Side-chain replacements in a minibinder for a DUF6453 family protein

The target is a DUF6453 family protein from Phytobacter ursingii, possibly a single domain of it.

Target sequence: TGTTIGSCIYYNTITFTGAWTIPSNGVIFASWDNSGVVLERYGNTLYCKKYNDSAIGDPGDGTVTVRVAVFANVRPQPGPGLNYFNAAGECTFSTSSKPFIIQGFYSPSESFQSVNGMIMISTNGWYSNSGNGKGYYMTRRKGLRMSGGNVMVARGSYWGQNYTTYSFNNQDGVLSQLIPVIPNFY

Starting binder: GNDIVDMLELIVISVMQQGNSPENLHNLKQMLKQMLDQFENYDDDDDDDGDDFFGFYDPETKERLKFLLKILENFMDEEEEEEEEKKQ

This is the structural model for those sequences.
């Protein structure tokens, strides 16, 4: 068979400050319990920033212990147990690989809502403000904040400063796309 | 880069292969539509801005999202036909 399904290429509980490189170009799901941080993804990097709504620029790096699961569109890695191979010798199934199962979807909210599972980390919005000046604005991305199995969208990393020839009103947006959730696998 | 579309492609393929619930299929379709709507809203407002804030601001990314949505819609239509045949 030539059909490929998503394979778990990394599963671990990690502790990091500021930034962590996601293995491969995988989709990352996470579960943590720390209301003092916001997690977000940009490129192939998982960022952890302090939760601080009032920061105009960089809120500062946070430290988090987080369970992560990374899936990629690659064949499963063979291991202990049963492994099935196609005629070309490629592994197509392994009992040692965690299954990629979408349990449900979380609707983004800037108030805590319960989530039973590991939630996909991406970028969930923006907050732009004029700071104290004219002719420019400063933008923060939004990520996810999780405590006690509850998740909310929150302001995270500092994106940068842009220039404008017009007056700039503060802008505050949450991306509306639903966020996939996978089961807690241990 | 194109990380968000690569992640969406993996999710779509996995959902299609795993026989997920009709609710999850509907939510995935809605997710893709919401992302396309966001892309079109930004694309309409600013032709000067080369800033790739969310990683899918270019025309190639938009076309890949459209293709993924089409694949999912065709899959859902086929699943509905099979369920209707079973009921008869």
């Amino acid at each position: 068979t030539g059909t490929t399904i998503g394979s778990c290429i990394y599963y671990n509980t990690i502790t990091f400050t500021g930034a962590w490189t996601i293995p491969s170009n995988g989709v990352i799901f996470a579960s943590w319990d720390n209301s003092g941080v916001v997690l977000e993804r940009y490129g192939n990097t998982l960022y952890c920033k302090k939760y601080n709504d009032s920061a105009i620029g960089d809120p500062g790096d946070g430290t988090v212990t987080v369970r992560v699961a990374v899936f990629a569109n690659v064949r499963p890695q063979p291991g202990p147990g049963l492994n099935y191979f196609n005629a070309a010798g490629e592994c197509t199934f392994s009992t040692s690989s965690k299954p990629f199962i979408i349990q449900g979807f979380y609707s983004p909210s800037e108030s805590f809502q319960s989530v039973n599972g590991m939630i996909m980390i991406s970028t969930n919005g923006w907050y732009s403000n004029s700071g104290n000046g004219k002719g420019y604005y400063m933008t923060r991305r939004k990520g996810l904040r999780m405590s006690g199995g509850n998740v909310m969208v929150a302001r995270g990393s500092y994106w940068g400063q842009n220039y404008t020839t017009y007056s700039f009103n503060n802008q505050d947006g949450v991306l509306s796309q639903l966020i996939p959730v996978i089961p807690n696998f241990y | 880069g194109n990380d968000i579309v690569d992640m969406l492609e993996l999710i779509v393929i996995s959902v299609m292969q795993q026989g997920n619930s009709p609710e999850n299929l509907h939510n995935l379709k809605q997710m893709l539509k919401q992302m396309l709507d966001q892309f079109e809203n930004y694309d309409d407002d600013d032709d000067d801005d080369g800033d790739d804030f969310f990683g899918f601001y270019d025309p190639e990314t938009k076309e890949r999202l459209k293709f993924l949505l089409k694949i999912l819609e065709n899959f859902m239509d086929e699943e509905e036909e099979e369920e209707e045949e079973k009921k008869q």

Every structure and outcome here is computed by structure prediction, and none has been measured.

1. A mutant has D to L at position 3 and Q to D at position 17, both in helix 1, plus D to Q at position 51 in helix 3. Would it lose grip on the target? Result: Yes, its predicted grip loosens. Originally, binder D3 grazes target N25, Q17 meets target T3 and hydrogen-bonds to the T4 backbone, and D51 rests on target W159. The mutant cannot be placed reliably, and no single replacement can be blamed.

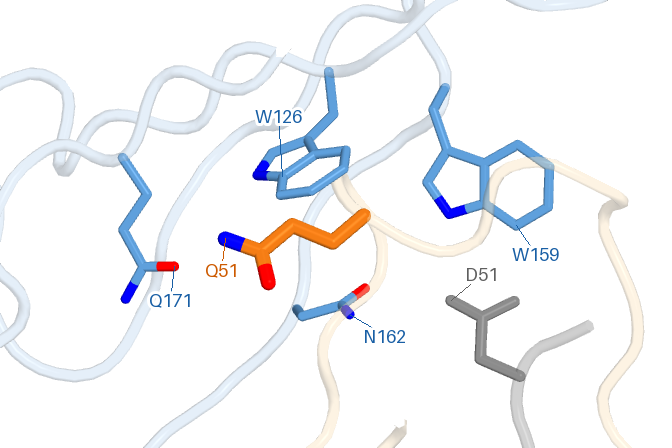
D to Q at position 51, overlaid on the earlier pose near target W126 and W159, with the old side chain gray, the new one orange and target residues blue. Here and below, any dashes link polar atoms that lie close in one sampled model; some don't hold up in repeat predictions, and the text doesn't count them.

2. Helix 2 receives L to D at position 28, Q to N at position 34 and Q to M at position 38. Is this a stronger binder, a weaker one, or unchanged? Result: Weaker, by prediction. In the incumbent, L28 touches target F105, while Q34 and Q38 hydrogen-bond along the target's S176–L178 loop. The mutant's pose is uncertain. Charge beside an aromatic ring or disrupted hydrogen bonds could each be responsible.

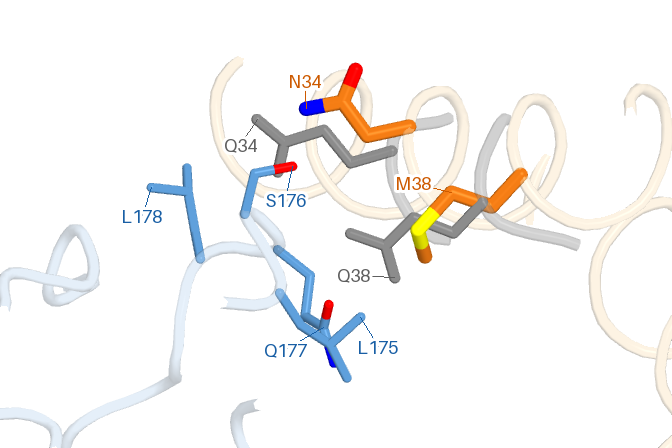
Q to N at position 34 and Q to M at position 38, overlaid on the earlier pose beside target L175 to L178.

3. Would Q to Y at position 18, in helix 1, beat the incumbent at binding? Result: Probably not; they are predicted to be even. Binder Q18 hydrogen-bonds to the target's F100 backbone and touches I101. The tyrosine lies against target I5, F100 and I101, the pose shifts, and binder S14 takes over bonding to the F100 backbone. Gains and losses seem to cancel, and the incumbent stays.

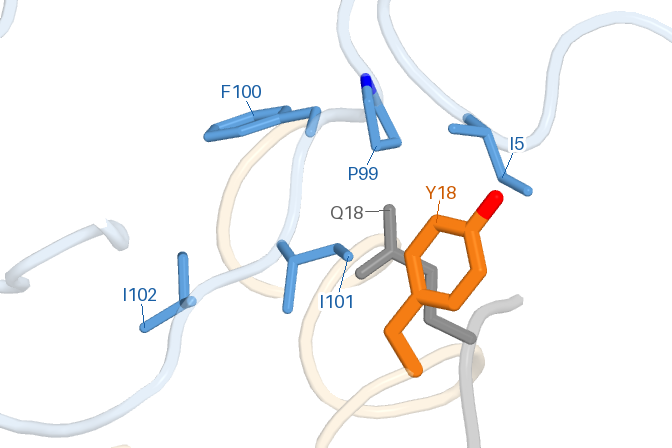
Q to Y at position 18, with target I5, F100 and I101.

4. Is V to L at position 15, in helix 1, affinity-enhancing, affinity-reducing or neutral? Result: Affinity-reducing in the model. Binder V15 sits against target I102, and with leucine no dependable pose emerges. Both side chains are nonpolar, so the extra length may be the problem.

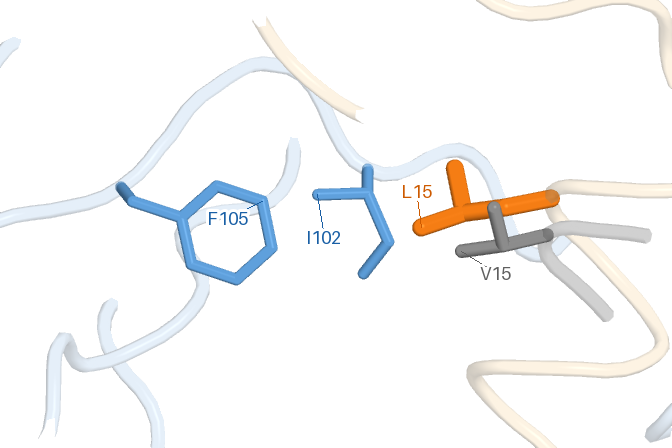
V to L at position 15, with target I102 and F105.

5. What is the verdict on M to Q at position 7, in helix 1? Result: Predicted to be beneficial. Binder M7 leans on target V27 and R41. Glutamine keeps the V27 contact and hydrogen-bonds to R41, so its amide oxygen is plausibly a better partner for arginine. Although binder N24 loses its bond to the target's Q103 backbone, this mutant becomes the incumbent.

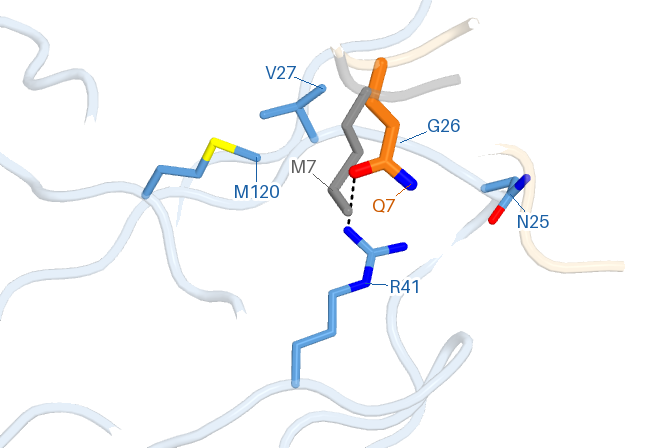
M to Q at position 7, with target V27 and R41.

6. Does L to M at position 28, in helix 2, give better affinity than the incumbent has? Result: No, computed affinity is about equal. Both side chains contact target F105, which appears to accept either nonpolar shape. Leucine stays.

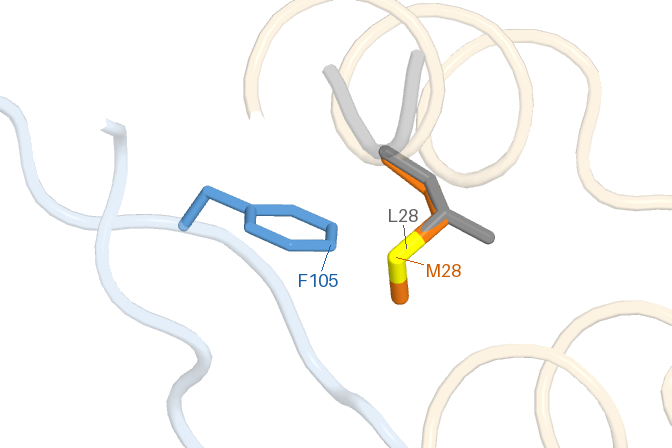
L to M at position 28, with target F105.

7. Would M to N at position 35, in helix 2, cost the binder grip? Result: No, the modelled grip stays the same. Asparagine retains methionine's contact with target Q177 and adds a hydrogen bond to it, while binder M31 gains contact with target F105. The new bond may only repay the cost of shedding water. Methionine stays.

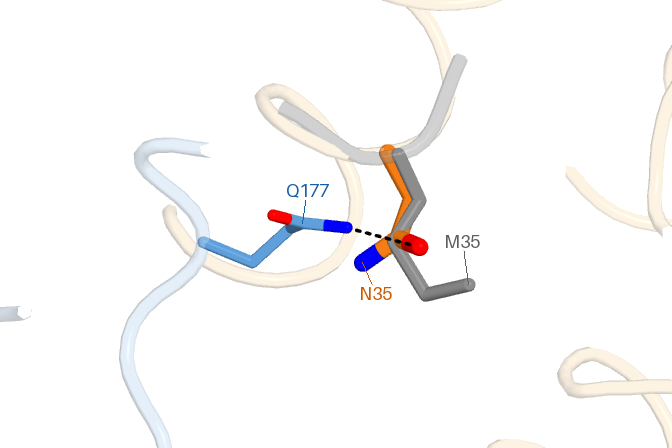
M to N at position 35, with target Q177.

8. Does G to Y at position 1, in the binder's terminal loop, make a stronger binder, a weaker one, or no change? Result: A weaker one is predicted. Glycine only brushes target N25, whereas tyrosine meets target Y42 and hydrogen-bonds to R141. Helix 1 gains further contacts with target S122 and I5, but binder F53 leaves target W159 and F54 leaves target G125. The gains may come at the expense of helix 3's seating.

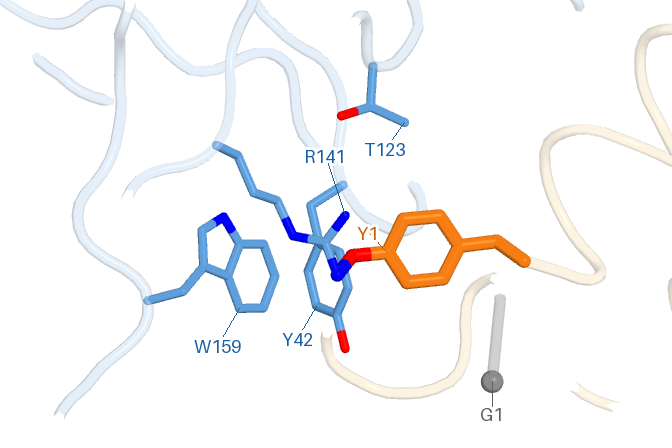
G to Y at position 1, with target Y42, R141 and W159 and the old binder overlaid on the new pose.

9. Would a mutant with G to Y at position 1, Q to Y at position 17 and L to S at position 28 outbind the incumbent? Result: Probably not; it is predicted to fall far short. In the incumbent, G1 skims target N25, Q17 skims target T3 and I5, and L28 covers target F105. The mutant finds no trustworthy placement. Y1 alone costs less, so added bulk at 17, lost nonpolar cover at 28, or both probably contribute.

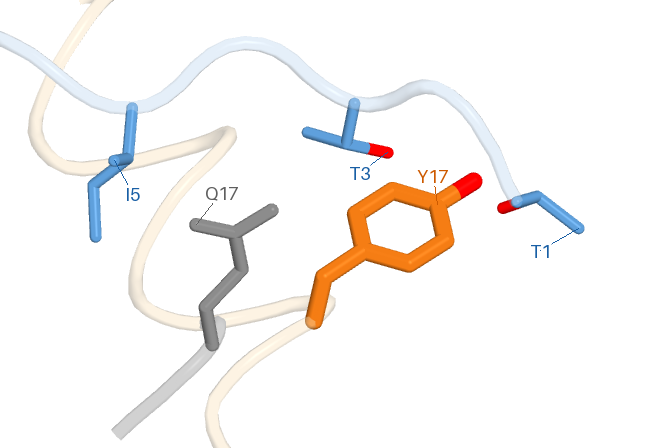
Q to Y at position 17, overlaid on the earlier pose beside target T1, T3 and I5.

10. How should Q to I at position 7 be classified for affinity? Result: Strongly affinity-reducing, as computed. Binder Q7 touches target V27 and hydrogen-bonds to R41; isoleucine cannot make that bond, and the pose becomes uncertain. Methionine also lacks the bond yet supports a pose, so branching near the backbone may be an additional handicap.

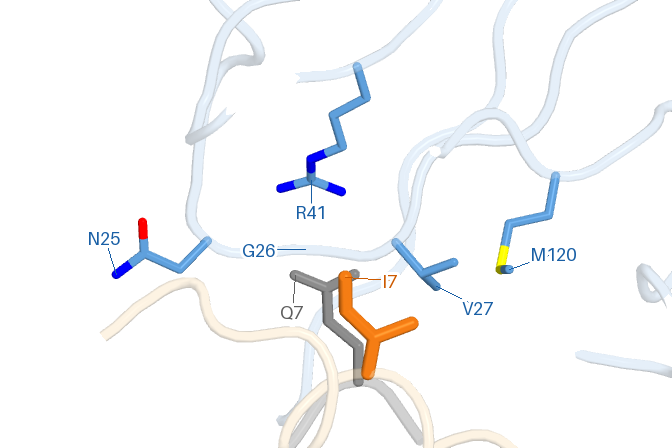
Q to I at position 7, with target V27 and R41.

11. What is the verdict on M to Y at position 31, in helix 2? Result: Predicted to be highly detrimental. Binder M31 nestles against target Q177, L178 and P180, and the mutant cannot be positioned with confidence. A rigid ring probably does not fit where the flexible methionine does.

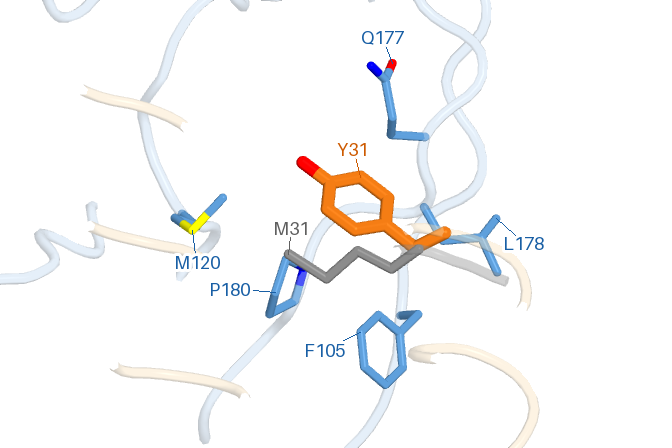
M to Y at position 31, with target Q177, L178 and P180.

12. Does Q to W at position 30, in helix 2, improve on the incumbent's affinity? Result: No, predicted affinity is poorer. Binder Q30 makes only glancing contact with target L178, and tryptophan leaves the pose unresolved. So little contact does not explain the loss, though bulk is a possible cause.

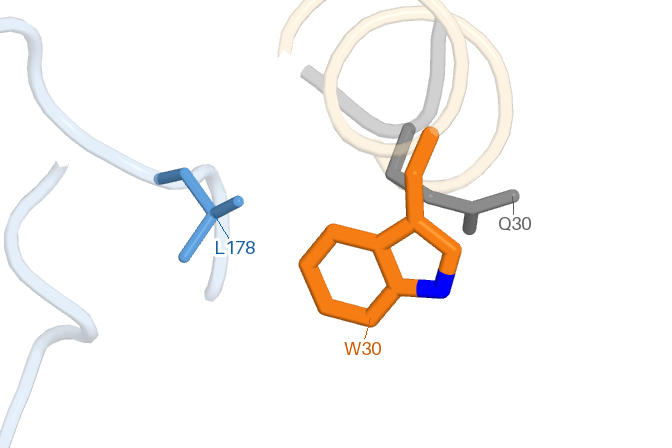
Q to W at position 30, with target L178.

13. Would Q to E at position 18 loosen the binder's grip? Result: Yes, a looser grip is expected. Binder Q18 now lies at the fringe of target F100, I101 and I102, and glutamate yields no reliable pose. Since glutamine and tyrosine are both tolerated, the likely difficulty is a negative charge beside this nonpolar loop.

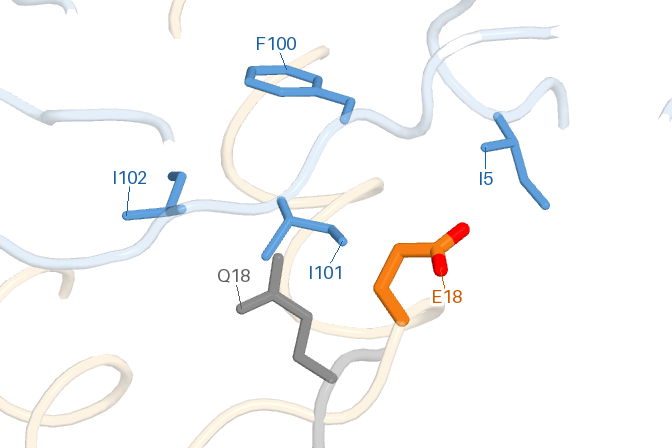
Q to E at position 18, with target F100, I101 and I102.

14. Where does G to Q at position 1 belong: stronger, weaker or no change? Result: Stronger, by prediction. Glycine's faint contact with target N25 gives way to no lasting contact at all, while binder Q18 comes to rest on target I5. The contacts offer no clear explanation for the gain. This mutant, carrying Q1 and Q7, becomes the incumbent.

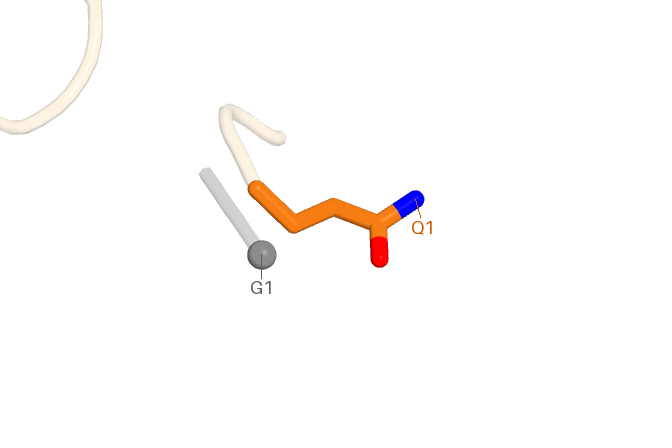
G to Q at position 1, with the old binder overlaid on the new pose and no target residue near enough to draw.

15. Would F to W at position 54, in helix 3, bind better than the incumbent? Result: Probably not; the model has them even. Binder F54 touches target T123, G125, W126 and L175, while tryptophan retains only W126. That aromatic pairing may be enough here. Phenylalanine stays.

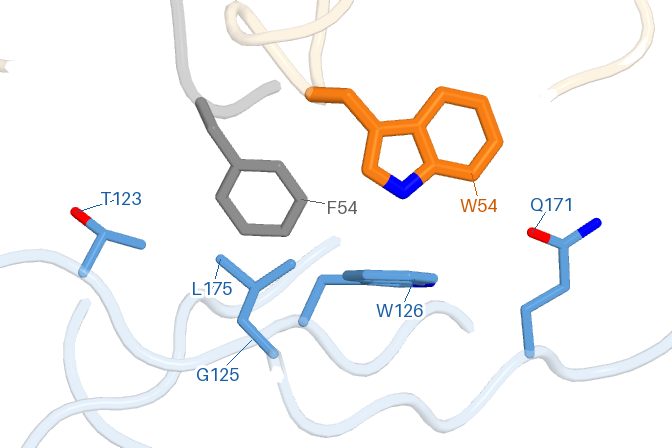
F to W at position 54, with target T123, G125, W126 and L175.

16. Does L to I at position 10, in helix 1, enhance affinity, reduce it or leave it alone? Result: It enhances predicted affinity. Leucine lies on the target strand at F71, A72 and N73. Isoleucine keeps those contacts and adds target G26 and V27, suggesting that its branch fills the site better. Binder Q18 slips off target I5, but I10 joins the incumbent.

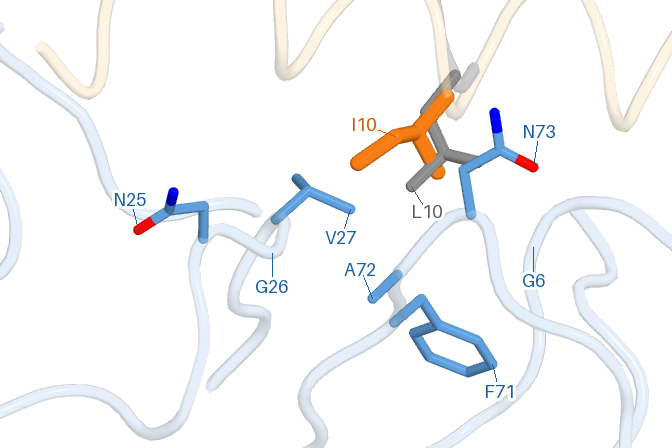
L to I at position 10, with target G26, V27, F71, A72 and N73.

17. What is the verdict on I to T at position 10? Result: Detrimental in the model. Threonine still reaches target V27, F71, A72 and N73 but loses G26, and binder F54 parts from target G125 and W126. Threonine branches as isoleucine does but is smaller and polar, so nonpolar volume seems to matter as well as shape.

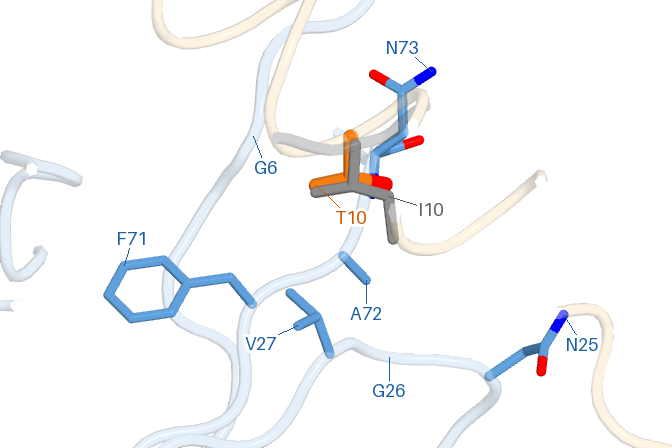
I to T at position 10, with target G26, V27, F71, A72 and N73.

18. Do Q to Y at position 18, Q to L at position 38 and D to I at position 49 together give better affinity than the incumbent has? Result: Yes, computed affinity is better. In helix 1, Y18 settles on target P99 and F100, which glutamine only grazes. In helix 2, L38 keeps target L175 but gives up hydrogen bonds to S176 and Q177. In helix 3, D49 hardly reaches target Y137, whereas I49 meets target W126. Binder I13 and V15 gain contact with target T4 and F100 respectively, and Q34 bonds to the target's S176 backbone. Binder S14 loses its bond to the target's G6 backbone, and F54 leaves target G125 and W126. Better nonpolar matching may explain the gain, but no replacement is isolated, and Y18 alone is neutral in an earlier background. All three are kept.

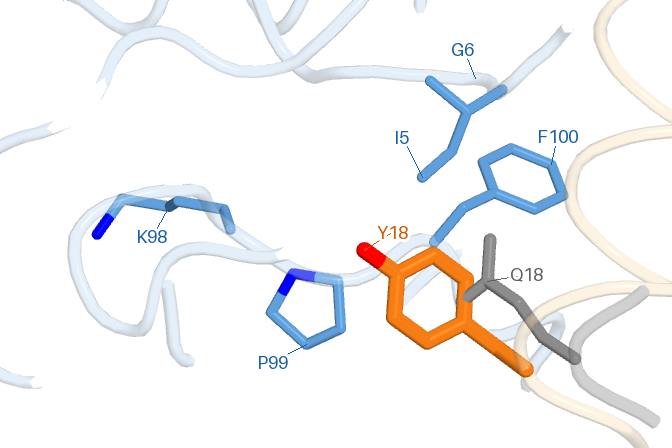
Q to Y at position 18, with target P99 and F100.

This last mutant is the best overall, differing from the start at Q1, Q7, I10, Y18, L38 and I49. It is predicted to bind far better than the starting design, with a confidently modelled interface.

Final binder: QNDIVDQLEIIVISVMQYGNSPENLHNLKQMLKQMLDLFENYDDDDDDIGDDFFGFYDPETKERLKFLLKILENFMDEEEEEEEEKKQ

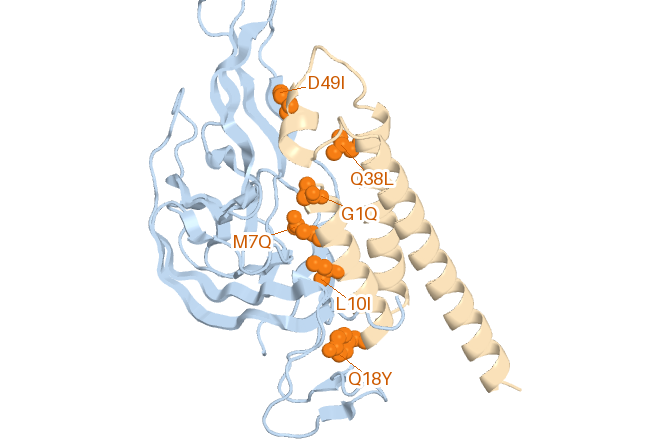
The whole final complex, with the target pale blue, the binder pale orange and side chains that differ from the start as orange spheres.

The predictions favor well-fitted nonpolar contacts supported by hydrogen bonds. In helix 1, they favor glutamine at 7 for target R41, isoleucine at 10 between target V27 and F71, and compact valine at 15 by target F100 and I102. Position 18 accepts uncharged glutamine or tyrosine. In helix 2, leucine or methionine at 28 covers target F105, flexible methionine at 31 fits against target L178 and P180, and binder N24 and Q34 bond to the target's backbone. Helix 3 presents I49 and F53 to target W126, with either phenylalanine or tryptophan tolerated at 54. Glutamine is favored at 1 for unclear reasons, and L38 and I49 have support only in combination with Y18.

The predictions disfavor isoleucine at binder position 7, threonine at 10, leucine at 15, glutamate at 18, and large aromatic side chains at 1, 30 and 31. Extra contacts alone do not guarantee better predicted binding.